Researcher: The target is bacterial ferredoxin: MRVEADQPKCVASGQCVLAAPDVFDQDDDGIVVVLDDHPEESMHDDVREAAAICPAAAIRLADK

The starting minibinder is: SRQAEFAIIKLSLVNMVRYLQKIGLSPELEALLSKAESAESFDDLMEYLEELAELAKKVKGVGPKFRKVLNFQMRIVRANQ

Predicted starting complex, target first:
């Protein structure tokens, strides 16, 4: 799984940080930062939740 | 817009309350969820974010990133009051 963030779309809600704190953080403006762009399988459910709950759909997931 | 900012913060507040409920349900968190869903002003949002901050101190397993998200939302609300 590869994780990307569309930072221009991010609305600083912090939902991804709550859902997957080992994969996402936020900067001083609340904009998403990807900490781990190839998370281990044990994190995949949390990462999928982060992408689904993001109100701006700013998180993209790819299988490879 | 100021109305879009309000909606985003309200969503974040509601979801932060639900996050704590996953760790441990309480009547206080259930009441706070109802209030958050009914919030109508930035002053309401600030009051409920402050209540959330106090309840979060009582919950084990609340990490620094929850507090970071909470503090950021409080900062945005203060800028809009």

Modeller: All structures and outcomes here are computed predictions, untested by experiment.

Researcher: Is the binder's L11->F variant a predicted improvement over the starting design?

Modeller: Yes, an improvement. Leucine rests against target P55, and phenylalanine keeps that contact while also reaching target Q15. Binder N15 loses its hydrogen bond to Q15, but the ring's broader surface probably outweighs that. This variant becomes the baseline, the best design so far, on which substitutions are made.

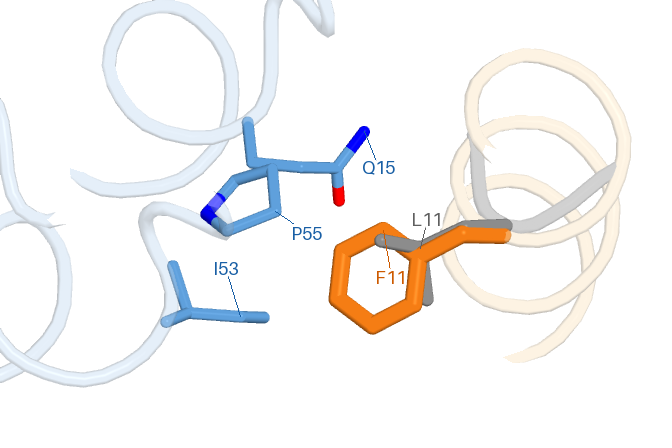
L11->F near target Q15, I53 and P55, with the old side chain gray, the new one orange and target residues blue. These views use one predicted model apiece and draw its polar contacts as dashes; the text goes by what most predictions agree on, which may be fewer bonds.

Researcher: Is K65->Y expected to weaken the interaction?

Modeller: Yes, the predicted weakening is large. On binder helix 4, lysine lies along target V17, P21 and D25 and hydrogen-bonds to the backbone of P21 and F24. Tyrosine keeps only the V17 and P21 packing, and binder R75 loses its bond to target D28. A rigid ring seems to follow this surface less well than a flexible chain.

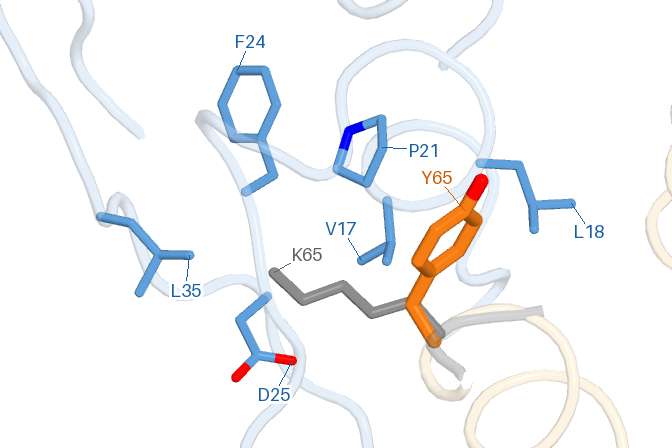
K65->Y beside target V17, P21, F24 and D25.

Researcher: Is the K68->L + R75->I variant modelled as a stronger binder?

Modeller: No, it is predicted to be weaker. Binder K68 forms a salt bridge with target D25 and bonds to the Q26 backbone, while binder R75 bonds to the backbone of target D28. Neither replacement holds a lasting contact. This acidic stretch likely prefers positive hydrogen-bond donors, though the substitutions' costs cannot be separated.

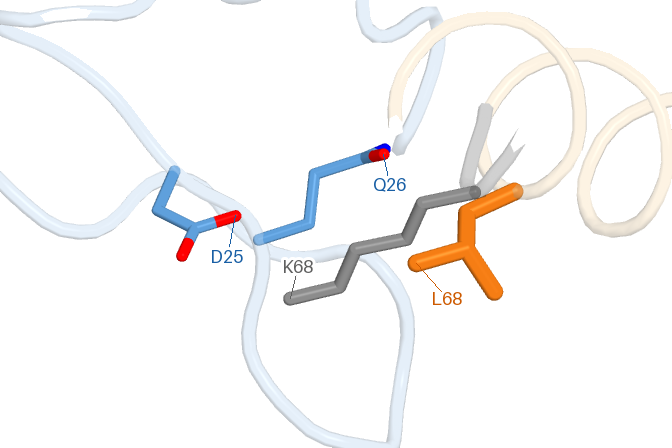
K68->L beside target D25 and Q26.

Researcher: Would K65->E + R75->L be expected to give the target a stronger partner than the baseline?

Modeller: No, a weaker one is predicted. Glutamate still touches target V17 and P21 but loses lysine's backbone bonds and D25 contact, and leucine gives up the bond to target D28. A negative charge near D25 is plausibly unfavorable, but either substitution could be responsible.

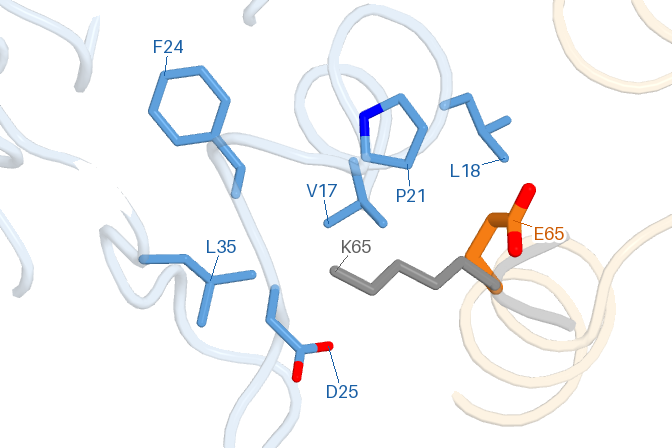
K65->E near target V17, P21, F24 and D25.

Researcher: Should I expect I8->F + F72->L to leave binding intact, or change it?

Modeller: Expect a large change for the worse. Binder position 8 keeps target V11 and trades S13 for P55. Binder F72 covers target A12, D29 and G30, whereas leucine meets Q26 and G30. A flat ring may suit these loop residues better, though the added bulk at position 8 could also matter.

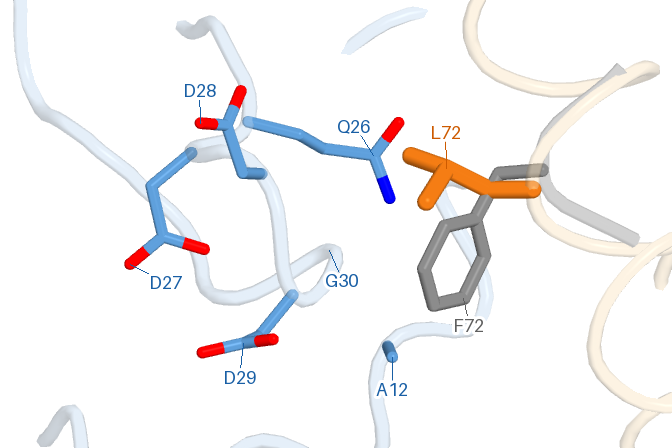
F72->L among target A12, Q26, D29 and G30.

Researcher: Identify the predicted impact of S12->Q + F66->W on binding strength.

Modeller: Computed binding strength falls sharply. Binder S12 hydrogen-bonds to target Q15 and the S13 backbone, while glutamine merely leans on them. Tryptophan touches target L18, as phenylalanine does. Binder M16 gains contact with L18, but binder I8 loses target V11 and S13, and binder F11 loses target Q15. The larger side chains may disturb how helix 1 sits.

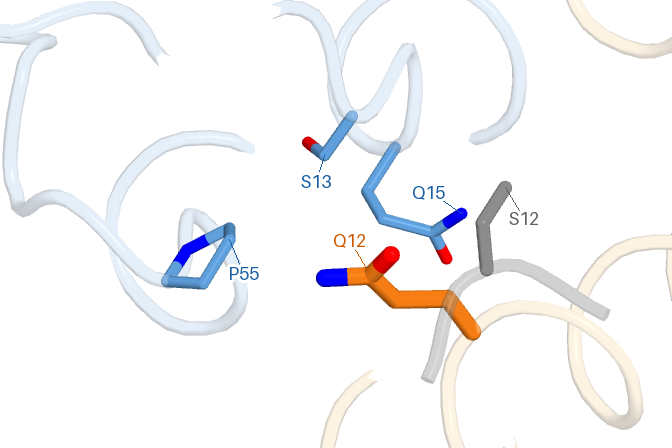
S12->Q beside target S13, Q15 and P55.

Researcher: Is the N15->G + I76->R variant a predicted improvement over the baseline?

Modeller: Yes, an improvement, and both substitutions carry forward. Binder I76 has no stable contact, whereas arginine donates hydrogen bonds to the backbone of target V11 and A12. Binder position 15 only grazes the target as either residue, but nearby S12 and M16 gain packing against target S13 and L18, respectively. Arginine's reach is an appealing explanation, although glycine may also let helix 1 settle closer.

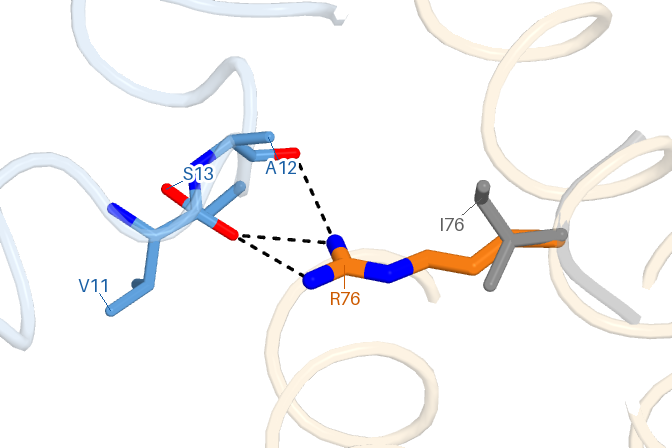
I76->R beside target V11, A12 and S13.

Researcher: Does F11->Q weaken the modelled interaction?

Modeller: Yes, it is predicted to weaken it. Glutamine keeps target P55 but loses the ring's contact with target Q15. Leucine has the same shortfall, which suggests that spanning both residues is what makes an aromatic side chain useful here.

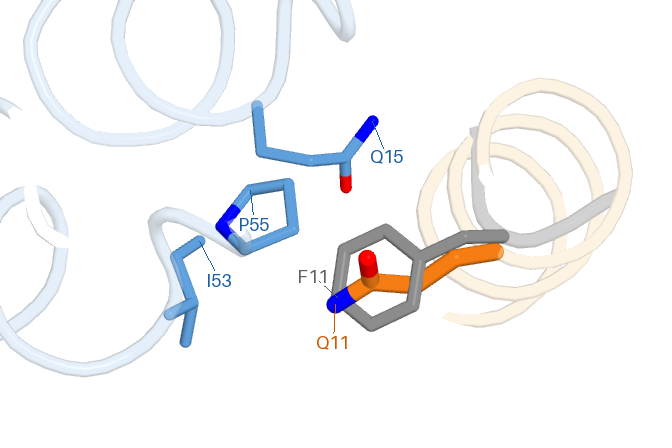
F11->Q near target Q15, I53 and P55.

Researcher: Is the S12->T + K68->M variant expected to be a stronger binder?

Modeller: No, a weaker one is expected. Threonine bonds to target S13 but lacks serine's bonds to that residue's backbone and to target Q15. Methionine stays against target Q26, without lysine's backbone bond or its salt bridge to target D25. Binder I8, F11 and M16 also lose some packing. Lost polar contacts at either site could account for the result.

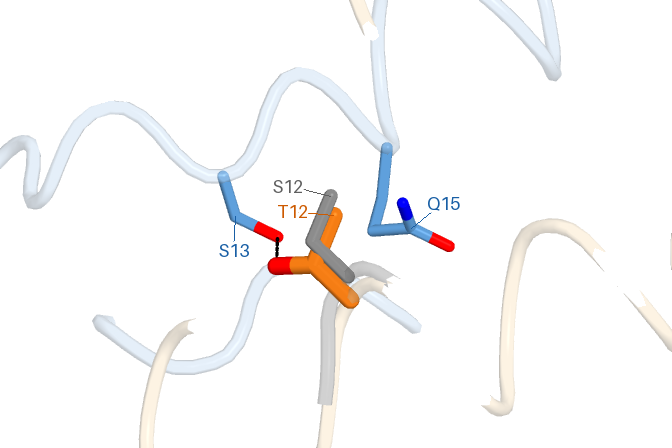
S12->T beside target S13 and Q15.

Researcher: Does V69->F give the target a stronger predicted partner than the baseline?

Modeller: No, a far weaker one is predicted. On binder helix 4, valine nestles against target G14, V17 and L18. Phenylalanine instead meets S13, G14 and Q26, leaving the hydrophobic pair behind. Binder S12 also loses its bond to target Q15, and binder M16 loses target L18. The ring is probably too large for valine's niche.

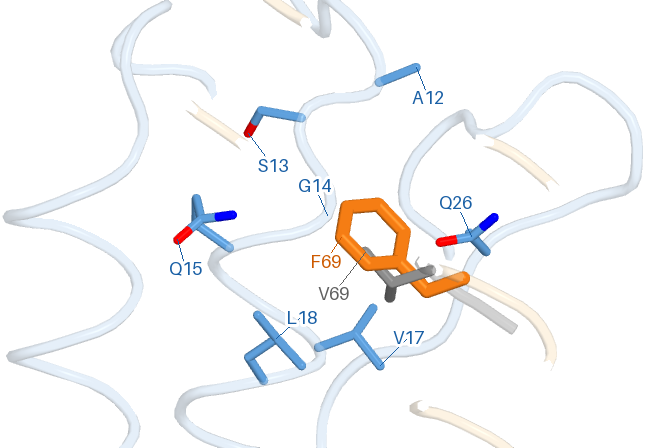
V69->F among target S13, G14, V17, L18 and Q26.

Researcher: Should I expect K22->H + V69->Q to preserve binding, or change it?

Modeller: Expect it to change, much for the worse. Binder K22 forms a salt bridge with target E49, which the shorter, mostly neutral histidine does not replace. Glutamine bonds to target Q26 and the S13 backbone but abandons V17 and L18. New hydrogen bonds apparently cannot repay the combined loss of nonpolar packing and charge pairing.

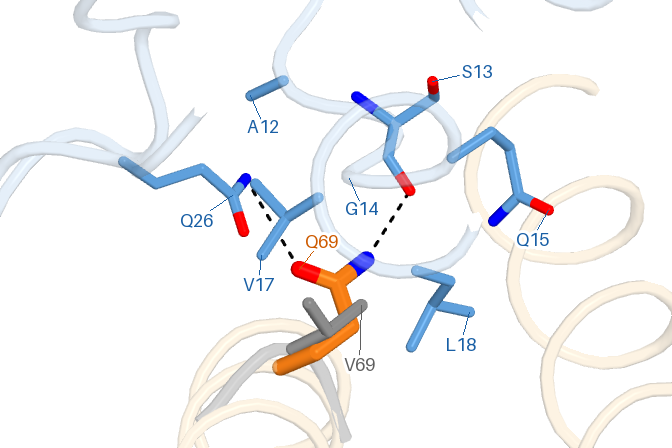
V69->Q near target S13, G14, V17, L18 and Q26.

Researcher: What is the predicted impact of S12->R + K68->Y on binding strength?

Modeller: Predicted binding strength decreases greatly. The variant cannot be placed reliably on the target, so its contacts are unknown. It replaces the serine that bonds to target S13 and Q15 and the lysine that pairs with target D25. Crowding by arginine is possible, but that is conjecture.

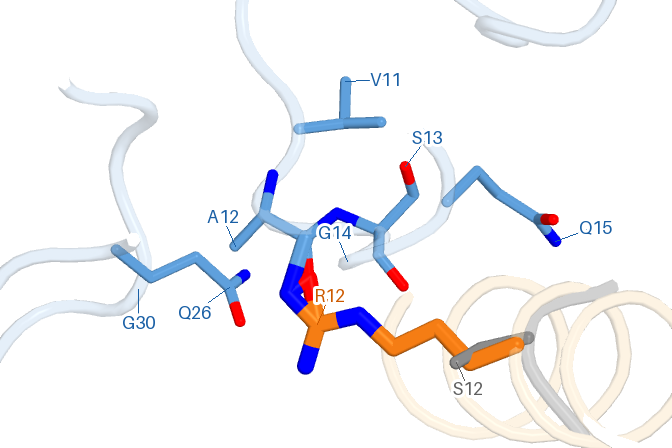
S12->R with target A12, S13, G14 and Q15.

Researcher: Is the F11->Y + K65->M variant a predicted improvement?

Modeller: No, it's on par, so the baseline stays. Tyrosine retains target Q15 and P55 and adds a hydrogen bond to the I53 backbone. Methionine loses lysine's backbone bonds but still lies along target V17, P21 and D25, the last of which tyrosine and glutamate miss from position 65. That packing may be enough, or a gain at position 11 may offset a loss at 65.

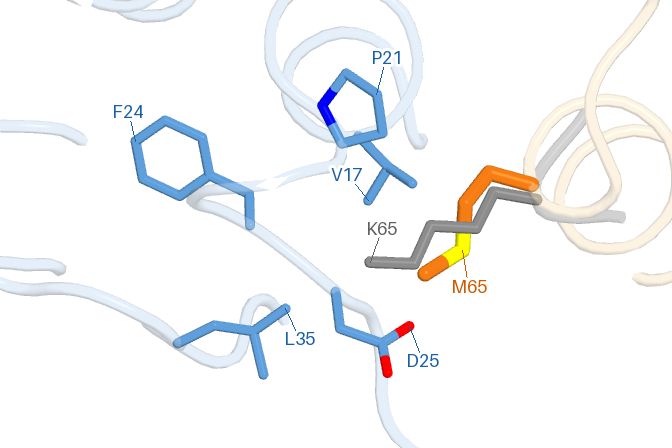
K65->M beside target V17, P21, F24 and D25.

Researcher: Is Q73->H expected to weaken the interaction?

Modeller: No, the modelled interaction is essentially unaffected. On binder helix 4, glutamine bonds to the backbone of target A12, while histidine bonds to that of S13 and rests against it. Binder I8 and S12 lose their packing with S13, and S12 loses its bond to target Q15. The changes seem to balance, and the baseline keeps Q73.

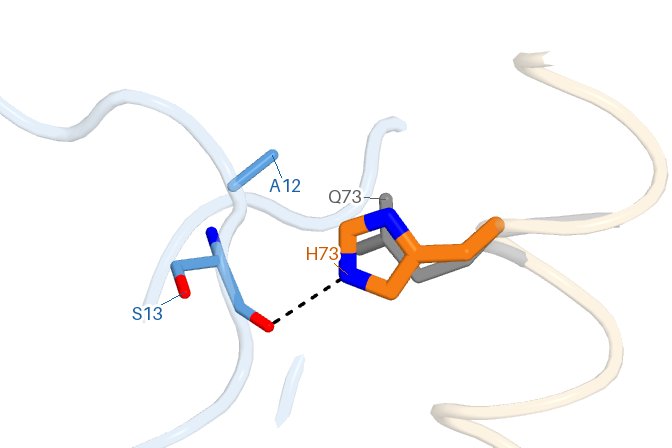
Q73->H beside target A12 and S13.

Researcher: Is the G15->L + M16->V variant a stronger binder in the predictions?

Modeller: No, it is predicted to be much weaker. Where glycine only skims the surface, leucine presses against target Q15 and I53, and valine keeps methionine's contact with target L18. However, binder I8 loses target S13, binder F11 loses target Q15, and binder S12 loses its backbone bond to S13. Leucine may wedge helix 1 away, or the beta-branched valine may suit the helix poorly.

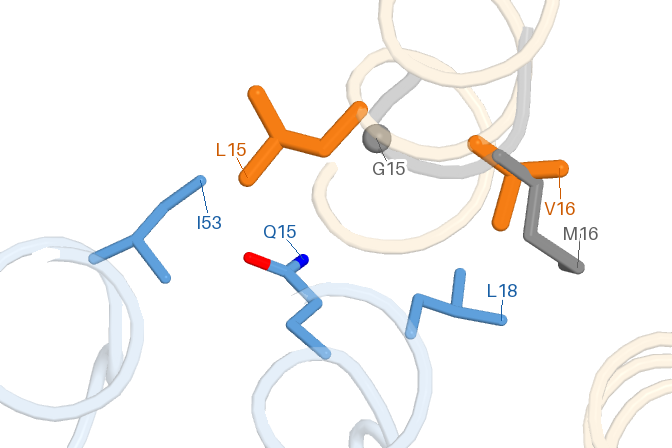
G15->L + M16->V near target Q15, L18 and I53.

Researcher: Would F11->L + F72->A be expected to give the target a stronger partner?

Modeller: No, a far weaker one is predicted. Leucine only brushes target Q15 and P55, and alanine loses the ring's hold on target A12, D29 and G30. Binder K65 also slips off target D25. Removing both rings probably leaves too little surface buried.

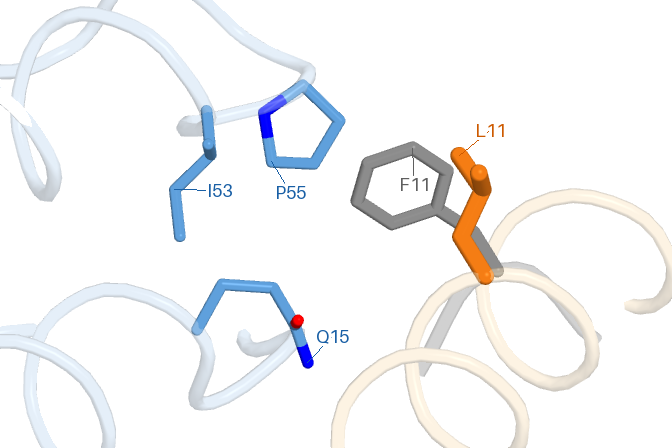
F11->L near target Q15, I53 and P55.

Researcher: Should I expect V69->N + F72->K to leave binding intact, or change it?

Modeller: Expect a steep change for the worse. Asparagine exchanges valine's packing against target G14, V17 and L18 for bonds to Q26 and the S13 backbone. Lysine touches target D29 and bonds to its backbone but leaves A12 and G30. As with glutamine at binder position 69, polar contacts seem a poor trade for nonpolar fit, though neither substitution is isolated.

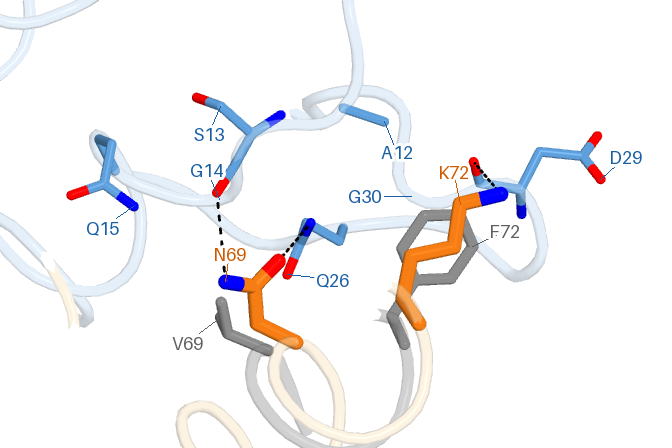
V69->N + F72->K among target A12, S13, G14, Q26, D29 and G30.

Researcher: Identify the predicted impact of Y19->H + G63->H on binding strength.

Modeller: Computed binding strength increases, and both substitutions join the baseline. Binder H19 touches target L18 just as tyrosine does. In a binder loop, G63 makes no lasting contact, while histidine reaches target P21. Binder K68 loses its packing with target Q26 but keeps its polar bonds. Extending the interface to P21 may explain the gain, although position 19 could contribute.

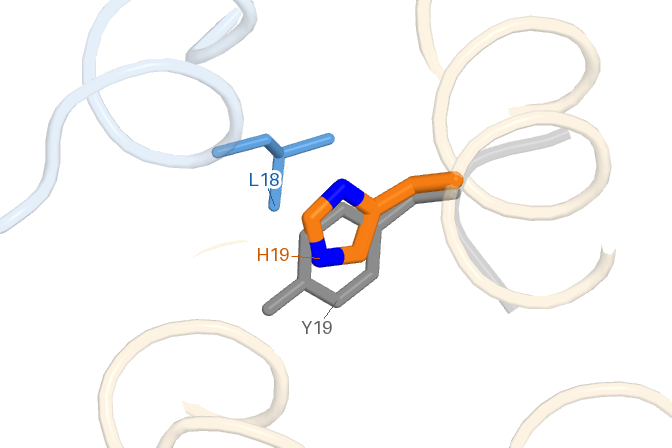
Y19->H beside target L18.

Researcher: Does M16->L weaken the modelled interaction?

Modeller: No, the predicted interaction is essentially unchanged. Both side chains reach target L18 from binder helix 1, and their similar size and nonpolar character probably make them interchangeable. The baseline keeps M16.

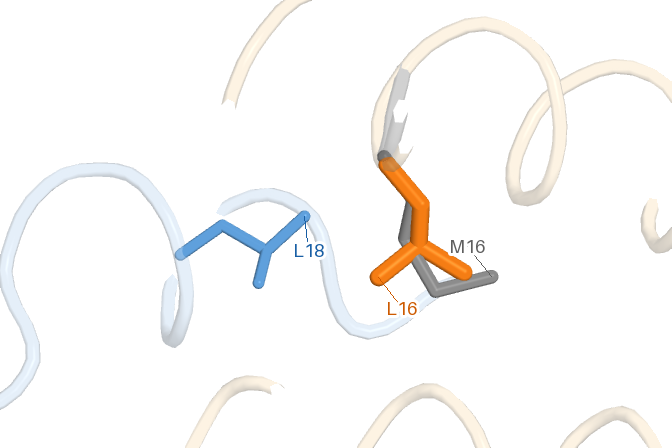
M16->L beside target L18.

Researcher: Which design is best overall?

Modeller: The one carrying L11->F + N15->G + Y19->H + G63->H + I76->R. It is predicted to bind far better than the start, with a confidently modelled interface.

Its sequence is: SRQAEFAIIKFSLVGMVRHLQKIGLSPELEALLSKAESAESFDDLMEYLEELAELAKKVKGVHPKFRKVLNFQMRRVRANQ

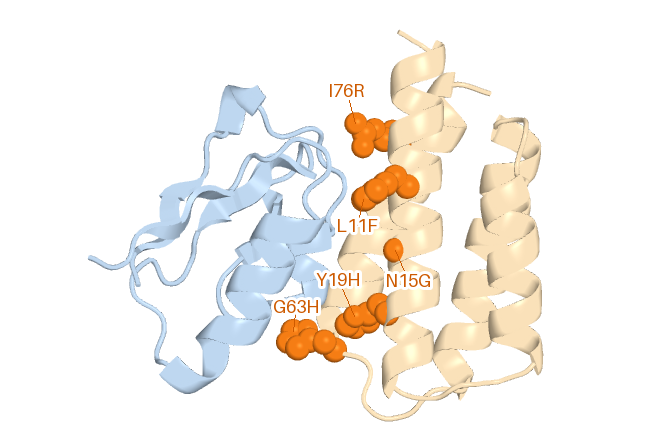
The whole final complex, with the target pale blue, the binder pale orange and side chains that differ from the start as orange spheres.

Researcher: What does this target want from a binder?

Modeller: The predictions favor an interface carried by binder helices 1 and 4. Its nonpolar center has compact V69 against target G14, V17 and L18, with binder M16, H19 and F66 also gathered around L18. Aromatic rings are favored at binder position 11, across target Q15 and P55, and probably at 72, over target A12, D29 and G30.

Around that center, they favor hydrogen-bond donors and positive charges. Binder K65 and K68 pair with target D25, and binder K22 with target E49, while binder S12, Q73, R75 and R76 bond to the backbone of the target's loops. Binder position 65 seems to need a long, flexible chain, positions 12 and 15 appear best kept small, and H63 extends coverage to target P21.

The clearest things to avoid are bulky rings at binder positions 65 and 69 and the loss of the ring at 11. Less directly, paired substitutions argue against polar residues at 69, nonaromatic ones at 72, extra bulk at 12 or 15, and uncharged ones at 68 and 75. Added contacts tend not to pay in these predictions when they displace the existing fit.